Mutating an antibody Fv against a GIY-YIG domain-containing protein

Target, a bacterial GIY-YIG domain-containing protein: MAYSVYILKSKIDGNLYIGQTENISRRLEAHFEGHVKSTKNRRPLTLVHIEHFDSRSEAMRREKEIKRISSKDFKRRLRKRSFG

Starting Fv, numbered sequentially along each chain: VH: EVQLVESGGGLVQPGGSLRLSCAASGFTFSDTWMHWVRQAPGKGLEWVARIDPDDGDTRYADSVKGRFTISADTSKNTAYLQMNSLRAEDTAVYYCARGFGKVDQAYGIFPYWGQGTLVTVSS VL: DIQMTQSPSSLSASVGDRVTITCRASQDISDDPLNYLAWYQQKPGKAPKLLIYWASLLRSGVPSRFSGSGSGTDFTLTISSLQPEDFATYYCQQSLSSPYTFGQGTKVEIK

In silico complex, binder last:
Amino acid sequence: MAYSVYILKSKIDGNLYIGQTENISRRLEAHFEGHVKSTKNRRPLTLVHIEHFDSRSEAMRREKEIKRISSKDFKRRLRKRSFG
Amino acid sequence: EVQLVESGGGLVQPGGSLRLSCAASGFTFSDTWMHWVRQAPGKGLEWVARIDPDDGDTRYADSVKGRFTISADTSKNTAYLQMNSLRAEDTAVYYCARGFGKVDQAYGIFPYWGQGTLVTVSS
Amino acid sequence: DIQMTQSPSSLSASVGDRVTITCRASQDISDDPLNYLAWYQQKPGKAPKLLIYWASLLRSGVPSRFSGSGSGTDFTLTISSLQPEDFATYYCQQSLSSPYTFGQGTKVEIK
Repeated sequence: MAYSVYILKSKIDGNLYIGQTENISRRLEAHFEGHVKSTKNRRPLTLVHIEHFDSRSEAMRREKEIKRISSKDFKRRLRKRSFG
Repeated sequence: EVQLVESGGGLVQPGGSLRLSCAASGFTFSDTWMHWVRQAPGKGLEWVARIDPDDGDTRYADSVKGRFTISADTSKNTAYLQMNSLRAEDTAVYYCARGFGKVDQAYGIFPYWGQGTLVTVSS
Repeated sequence: DIQMTQSPSSLSASVGDRVTITCRASQDISDDPLNYLAWYQQKPGKAPKLLIYWASLLRSGVPSRFSGSGSGTDFTLTISSLQPEDFATYYCQQSLSSPYTFGQGTKVEIK
């Protein structure tokens, strides 16, 4: 699996961060360590979702799709478990 | 660069006391939990204690409860392990370690370790 | 407390071999979507080094010949093609709750 879409939830503001990456561990570790400007001041973070894709175009499409979904609707879907 | 440096190890008699220090640099000290993990000669790893420097919350392994106290001084970026009533079975290399920063699912994962300091409890 | 049991205690293998180490937790250490299992490598006289966390995520900078799998109570570390620098002792560790317990270790020796 070469590409991932992931969702972090901020414990500070309760809102989501949706990202796409070709190196999930490097990207998550950057978030954890405060090296991603958009999430640095929103930590602590919780990983609530991860999906893996074979192509970048699929991952990018999925990322955009998730960003259009309201936080409430997406939280309801996450409670039912989501699979890629 | 994240660095953790332990100090304070040495030879001590049973029943004695010793204080270990873990000097931290290269990260925001209050962003992560600090842990002590020990390894007896020729044996495996045993988690000992942890502290959240942000609020002072602590947890201990049963083998050390009541005898060891973990603490932190955020002004010095240093964690401590006060060891009292030492026993021969406390003989080990003591490592300090830290978790990943500010992710509740990752505080118990140890990406960074110090070099260790040896404590020998012997007559 | 959660006990972690590794198998085997030791093994010998040749460079290029596929090596598999297993780890069993005394209770479920999964909490969807995560599996709270880490793997460490330790060489003599050195501190442990994190290889894998959450059962399958390779720590950045660790060679891709290392992989992890499993869920629930049963987990596996695989080295797809053993290299001379891989002889070491390997530990699994549950990261779900304190006390954060380790397996007893698996010593890997290169023939």

All structures and binding effects described here are computed predictions, not measurements.

1. Q: Heavy-chain Y112 grazes target E33, while light-chain Y53 lies against target E29 and hydrogen-bonds to it. What does heavy-chain Y112T + light-chain Y53H do?

A: It brings a large predicted loss, so the starting Fv remains the working design. No reliable binding pose emerges. Histidine may cover this helical surface less well than tyrosine, but either mutation could be responsible.

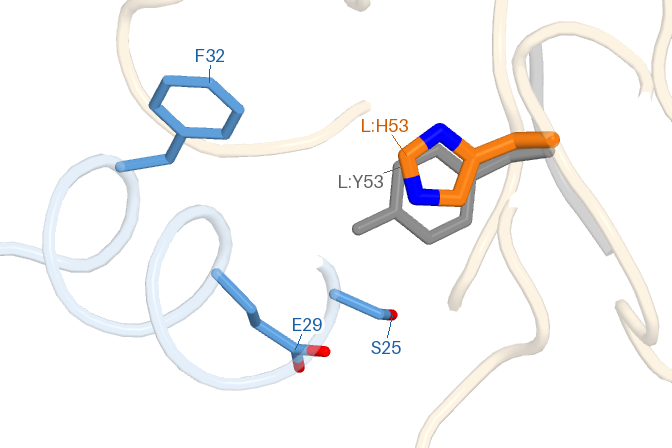
Light-chain Y53H beside target S25, E29 and F32, with the old side chain gray, the new one orange and the target blue. Only one of the repeated predictions is pictured each time, with dashes for its possible hydrogen bonds; a bond that most other predictions lack is treated as absent in the text.

2. Q: Heavy-chain F100, in CDR-H3, rests on target E29 and F32, and light-chain L34 brushes target L47. How does heavy-chain F100L + light-chain L34W fare?

A: The pair is predicted to be very harmful. The complex cannot be modelled with confidence. Leucine may be a poor substitute for the flat ring, or tryptophan may be too bulky.

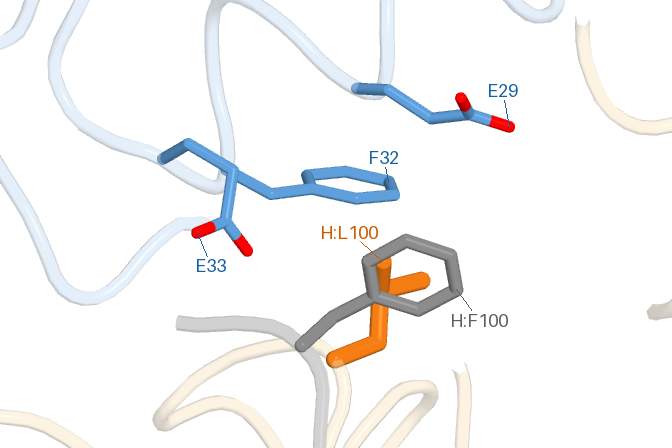
Heavy-chain F100L, placed on the earlier pose, with target E29, F32 and E33.

3. Q: Heavy-chain Q105 contacts target T46 and L47 and hydrogen-bonds to the L47 backbone, while heavy-chain Y112 skims target E33. What follows from heavy-chain Q105Y + Y112F?

A: A predicted loss follows. F112 still skims target E33. Y105 keeps target T46 but trades L47 for F83 and G84, bonding to the F83 backbone. Losing the hold on the L47 strand is a plausible cause.

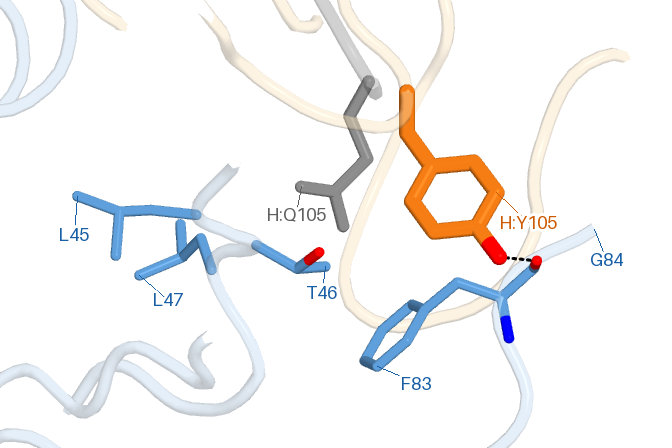
Heavy-chain Q105Y with target T46, L47, F83 and G84.

4. Q: Heavy-chain D31 forms a salt bridge with target R43, and heavy-chain Y112 just reaches target E33. What about heavy-chain D31L + Y112V?

A: This is predicted to be harmful. L31 hardly meets target R43, and V112 has no lasting contact. Heavy-chain K102 also loses its packing against R43. Leucine seems to give up the charge pair without supplying useful packing in return.

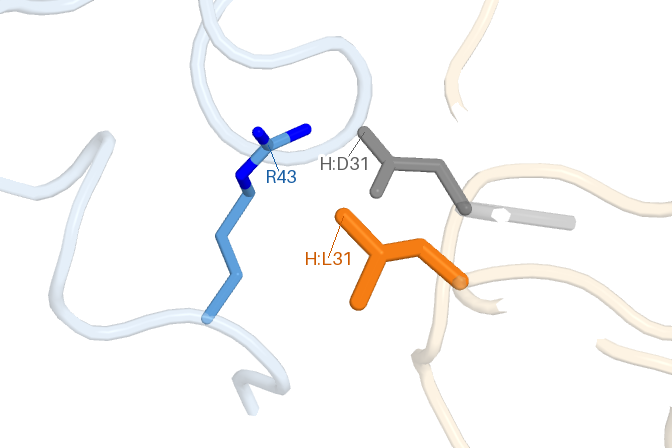
Heavy-chain D31L with target R43.

5. Q: Heavy-chain K102 lies against target R43 and P44 and pairs backbones with target L45, while heavy-chain Q105 holds target T46 and L47. What does heavy-chain K102M + Q105N do?

A: It gives a large predicted gain and becomes the working design. M102 nestles among target H31, F32, G34, K40 and R43, N105 adds target F83, and both keep their bonds to the target backbone. Neutral, flexible methionine probably suits this aromatic and positively charged patch better than lysine, though the two mutations' effects cannot be separated.

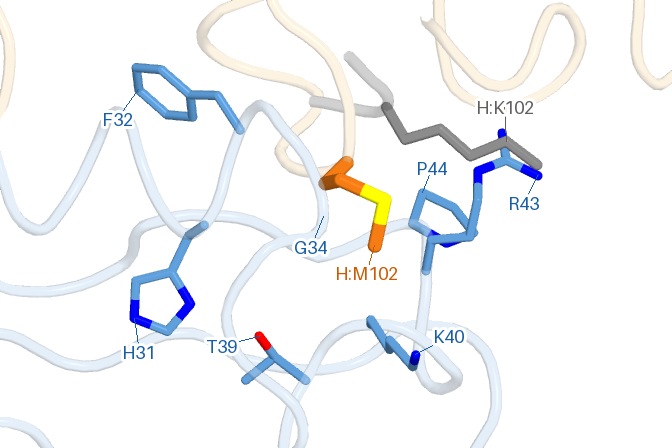
Heavy-chain K102M with target H31, F32, G34, K40 and R43.

6. Q: Heavy-chain D104 forms a salt bridge with target K11 and a hydrogen bond with T46, and heavy-chain A106 touches target F32. How does heavy-chain D104V + A106G compare?

A: The predicted loss is large. V104 retains a backbone bond to target L45 but loses both polar side-chain links. G106 leaves target F32, as does heavy-chain M102. Lost polar anchors and a looser loop could both contribute.

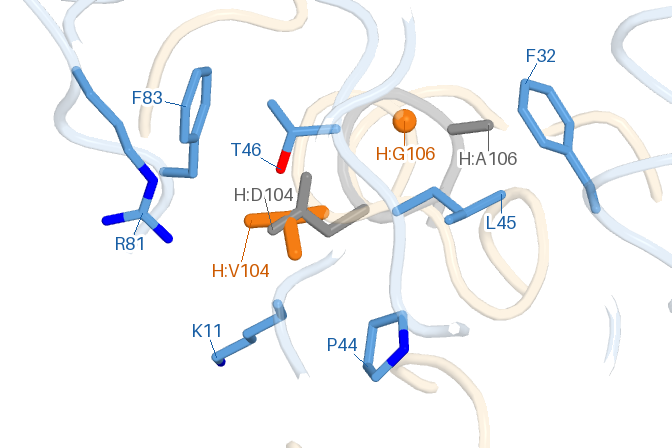
Heavy-chain D104V + A106G with target K11, F32, L45 and T46.

7. Q: Heavy-chain N105 hydrogen-bonds to the target L47 backbone, and the backbone of light-chain L58 bonds to target S25. What comes of heavy-chain N105D + light-chain L58H?

A: The combination is predicted to be strongly harmful, with no dependable pose. Aspartate lacks asparagine's side-chain hydrogen-bond donor, which may break the link to L47, but the histidine could also matter.

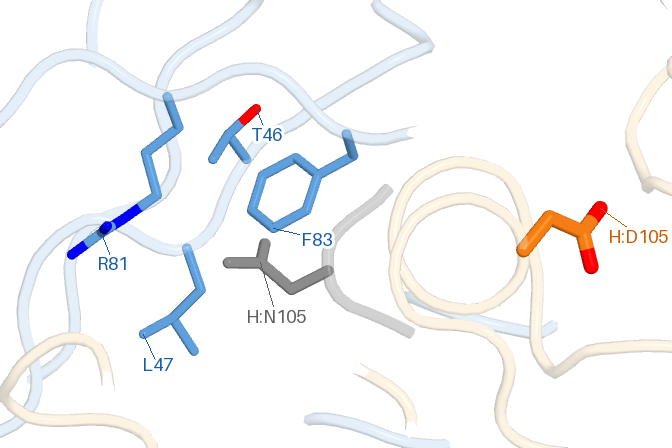
Heavy-chain N105D, placed on the earlier pose, with target T46, L47 and F83.

8. Q: Heavy-chain R59 grazes target G84, and light-chain Y36 sits against target F83. What does heavy-chain R59F + light-chain Y36F do?

A: It produces a large predicted loss. F36 keeps target F83, F59 makes no stable contact, and heavy-chain R50 loses its bond to the target G84 backbone. Some CDR-H3 packing also goes, but the contacts do not clearly explain so large an effect.

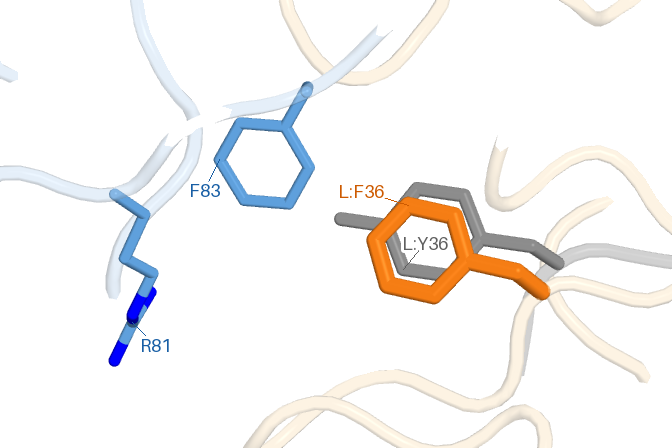
Light-chain Y36F with target R81 and F83.

9. Q: Target R43 bonds to the backbone of heavy-chain S30 and makes both packing contact and a salt bridge with heavy-chain D31. How does heavy-chain S30K + D31Y fare?

A: It is predicted to be helpful and joins the working design. K30 only brushes target R43, while Y31 lies against it, and new backbone bonds reach target R79 and R81. A flat ring may suit arginine better than the leucine of trial 4, although Y31 is not tested alone.

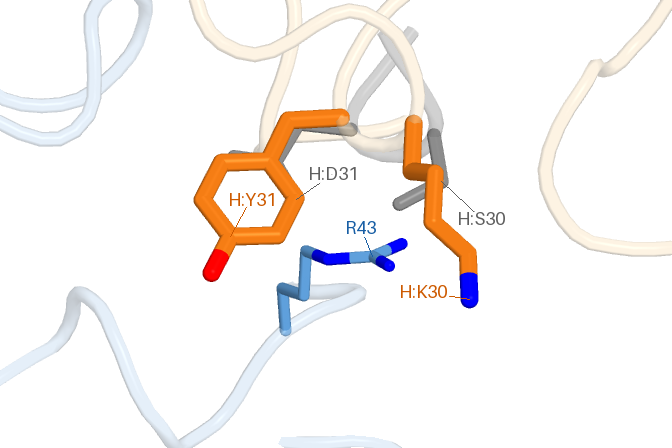
Heavy-chain S30K + D31Y with target R43.

10. Q: Heavy-chain M102 contacts target H31, F32, G34, K40 and R43, and heavy-chain A106 also meets F32. What follows from heavy-chain M102R + A106G?

A: A large predicted loss results. The pose shifts, G106 loses contact, and R102 lies along target R43 and P44, much as lysine does in the starting Fv. Although it bonds to the R43 backbone, it brings two positive charges together, which is probably unfavorable. The glycine may add to the cost.

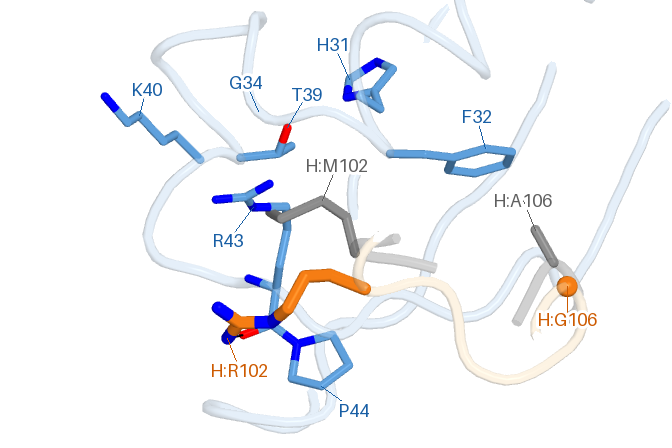
Heavy-chain M102R + A106G with target H31, F32, K40, R43 and P44.

11. Q: Heavy-chain D54 forms a salt bridge with target R43, and heavy-chain F100 covers target E29 and F32. What about heavy-chain D54E + F100I?

A: Together they are predicted to be very harmful. E54 loses the bridge, and I100 reaches only target F32. Preserving charge and hydrophobicity seems insufficient when length and shape change.

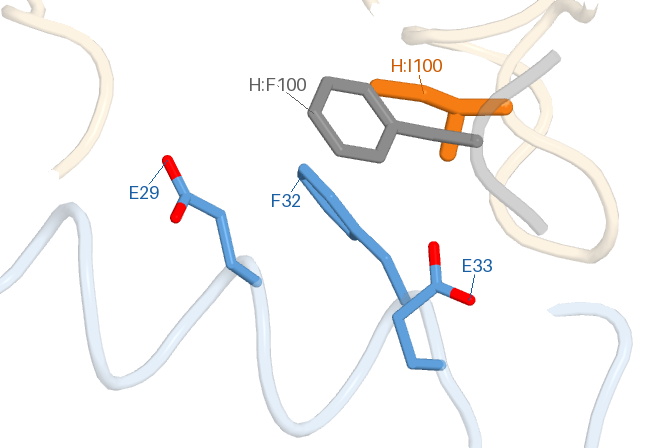
Heavy-chain F100I with target E29, F32 and E33.

12. Q: Light-chain L34 rests on target L47, while light-chain Y53 contacts target F32 and hydrogen-bonds to E29. What does light-chain L34V + Y53Q do?

A: It causes a large predicted loss, leaving the pose uncertain. Glutamine can hydrogen-bond but has no ring to set against target F32, and valine may fall short of L47.

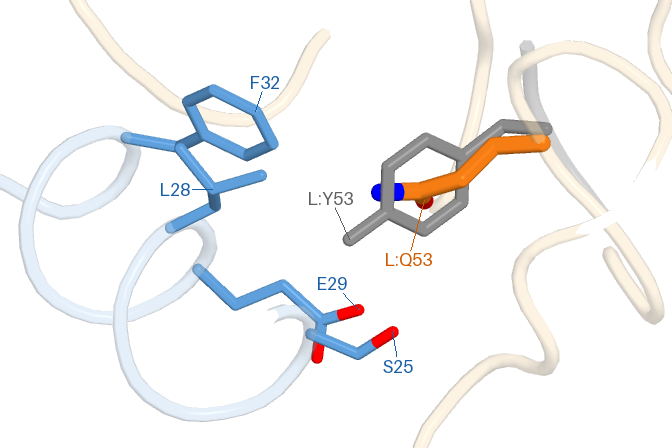
Light-chain Y53Q, placed on the earlier pose, with target L28, E29 and F32.

13. Q: Heavy-chain F100 spans target E29 and F32, and light-chain S98 bonds to the target G84 backbone. How does heavy-chain F100L + light-chain S98N compare?

A: It is predicted to be strongly harmful. L100 keeps only target F32, N98 disengages, and other contacts with target F83 and G84 disappear. With trials 2 and 11, this suggests that heavy-chain position 100 favors a ring, though each trial carries a second mutation.

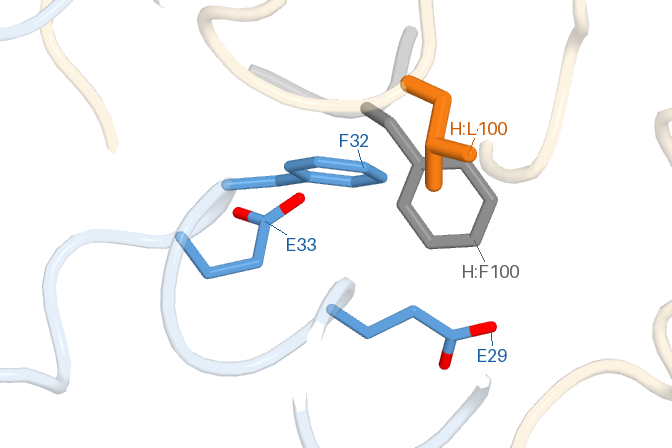
Heavy-chain F100L with target E29, F32 and E33.

14. Q: Light-chain R59 skims target E29, which light-chain S60 hydrogen-bonds through both backbone and side chain. What comes of light-chain R59E + S60A?

A: The result is a large predicted loss, and no trustworthy pose is found. Removing the hydroxyl and placing a negative charge near target E29 are both plausible causes.

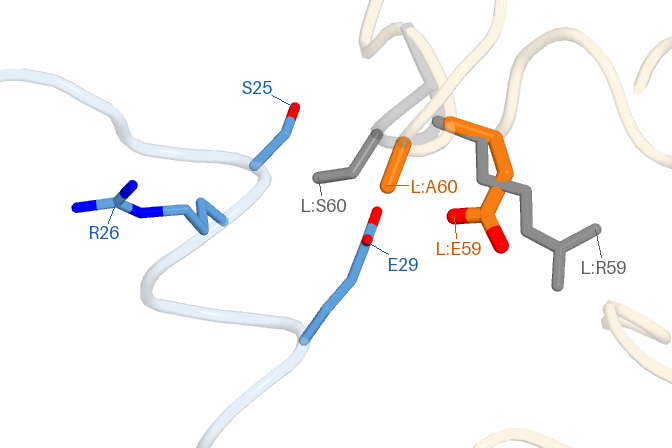
Light-chain R59E + S60A, placed on the earlier pose, with target S25, R26 and E29.

15. Q: Light-chain D31 touches target K80 and R81 and bonds to their backbones, while light-chain Y53 meets target F32 and hydrogen-bonds to E29. What does light-chain D31Q + Y53F do?

A: It yields a predicted gain and enters the working design. F53 keeps target F32 but gives up E29, and Q31 only grazes target F83. Heavy-chain N105 and light-chain Y36 and L96 gain contact with F83 as heavy-chain W33 loses it. Set beside trials 1 and 12, this suggests that the six-membered ring at position 53 matters more than the hydroxyl, although Q31 may contribute.

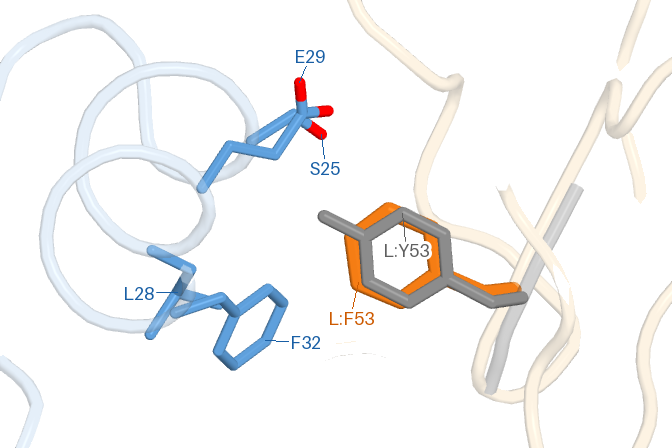
Light-chain Y53F with target L28, E29 and F32.

16. Q: Heavy-chain N105 contacts target T46, L47 and F83, and light-chain P33 lies along target V48, H49 and I50. How does heavy-chain N105I + light-chain P33M fare?

A: The pair is predicted to be very harmful, with no reliable model of the complex. Isoleucine's side chain cannot bond to the target L47 backbone, and replacing proline may loosen CDR-L1.

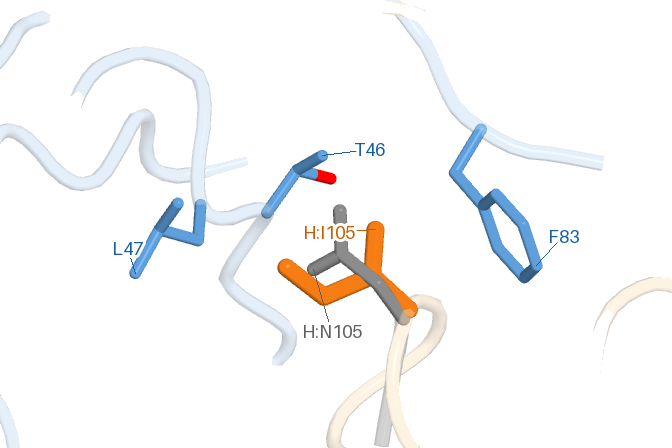
Heavy-chain N105I, placed on the earlier pose, with target T46, L47 and F83.

The best design combines heavy-chain S30K + D31Y + K102M + Q105N with light-chain D31Q + Y53F. It shows a large predicted gain over the start and a confidently modelled interface.

Final sequence: VH: EVQLVESGGGLVQPGGSLRLSCAASGFTFKYTWMHWVRQAPGKGLEWVARIDPDDGDTRYADSVKGRFTISADTSKNTAYLQMNSLRAEDTAVYYCARGFGMVDNAYGIFPYWGQGTLVTVSS VL: DIQMTQSPSSLSASVGDRVTITCRASQDISQDPLNYLAWYQQKPGKAPKLLIFWASLLRSGVPSRFSGSGSGTDFTLTISSLQPEDFATYYCQQSLSSPYTFGQGTKVEIK

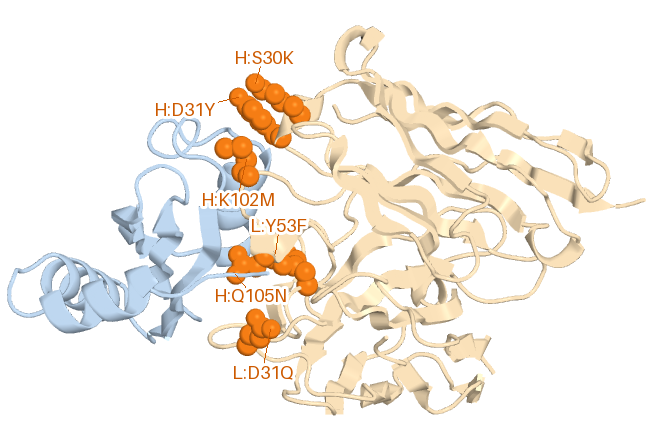
The final complex, with the target pale blue, the binder pale orange and side chains that differ from the start as orange spheres.

The predictions favor a binder that surrounds target F32 with nonpolar side chains: rings at heavy-chain 100 and light-chain 53 and 54, supported by heavy-chain M102, V103 and A106. They also favor a CDR-H3 hydrogen-bonded along the target's L45 to L47 strand, with heavy-chain D104 pairing with target K11 and a short amide at heavy-chain 105. Target R43 is best served by heavy-chain Y31 and D54, and target E29 by light-chain S60, while light-chain P33 and L34 cover target L47 to I50.

Because the mutations come in pairs, preferences at single positions are inferences. On that basis, the predictions disfavor positive charge at heavy-chain 102, branched aliphatic residues at 100 and 104, loss of the amide at 105 and glycine at 106. In the light chain, they disfavor smaller polar residues at 53, and added negative charge or a missing hydroxyl at 59 and 60, beside target E29.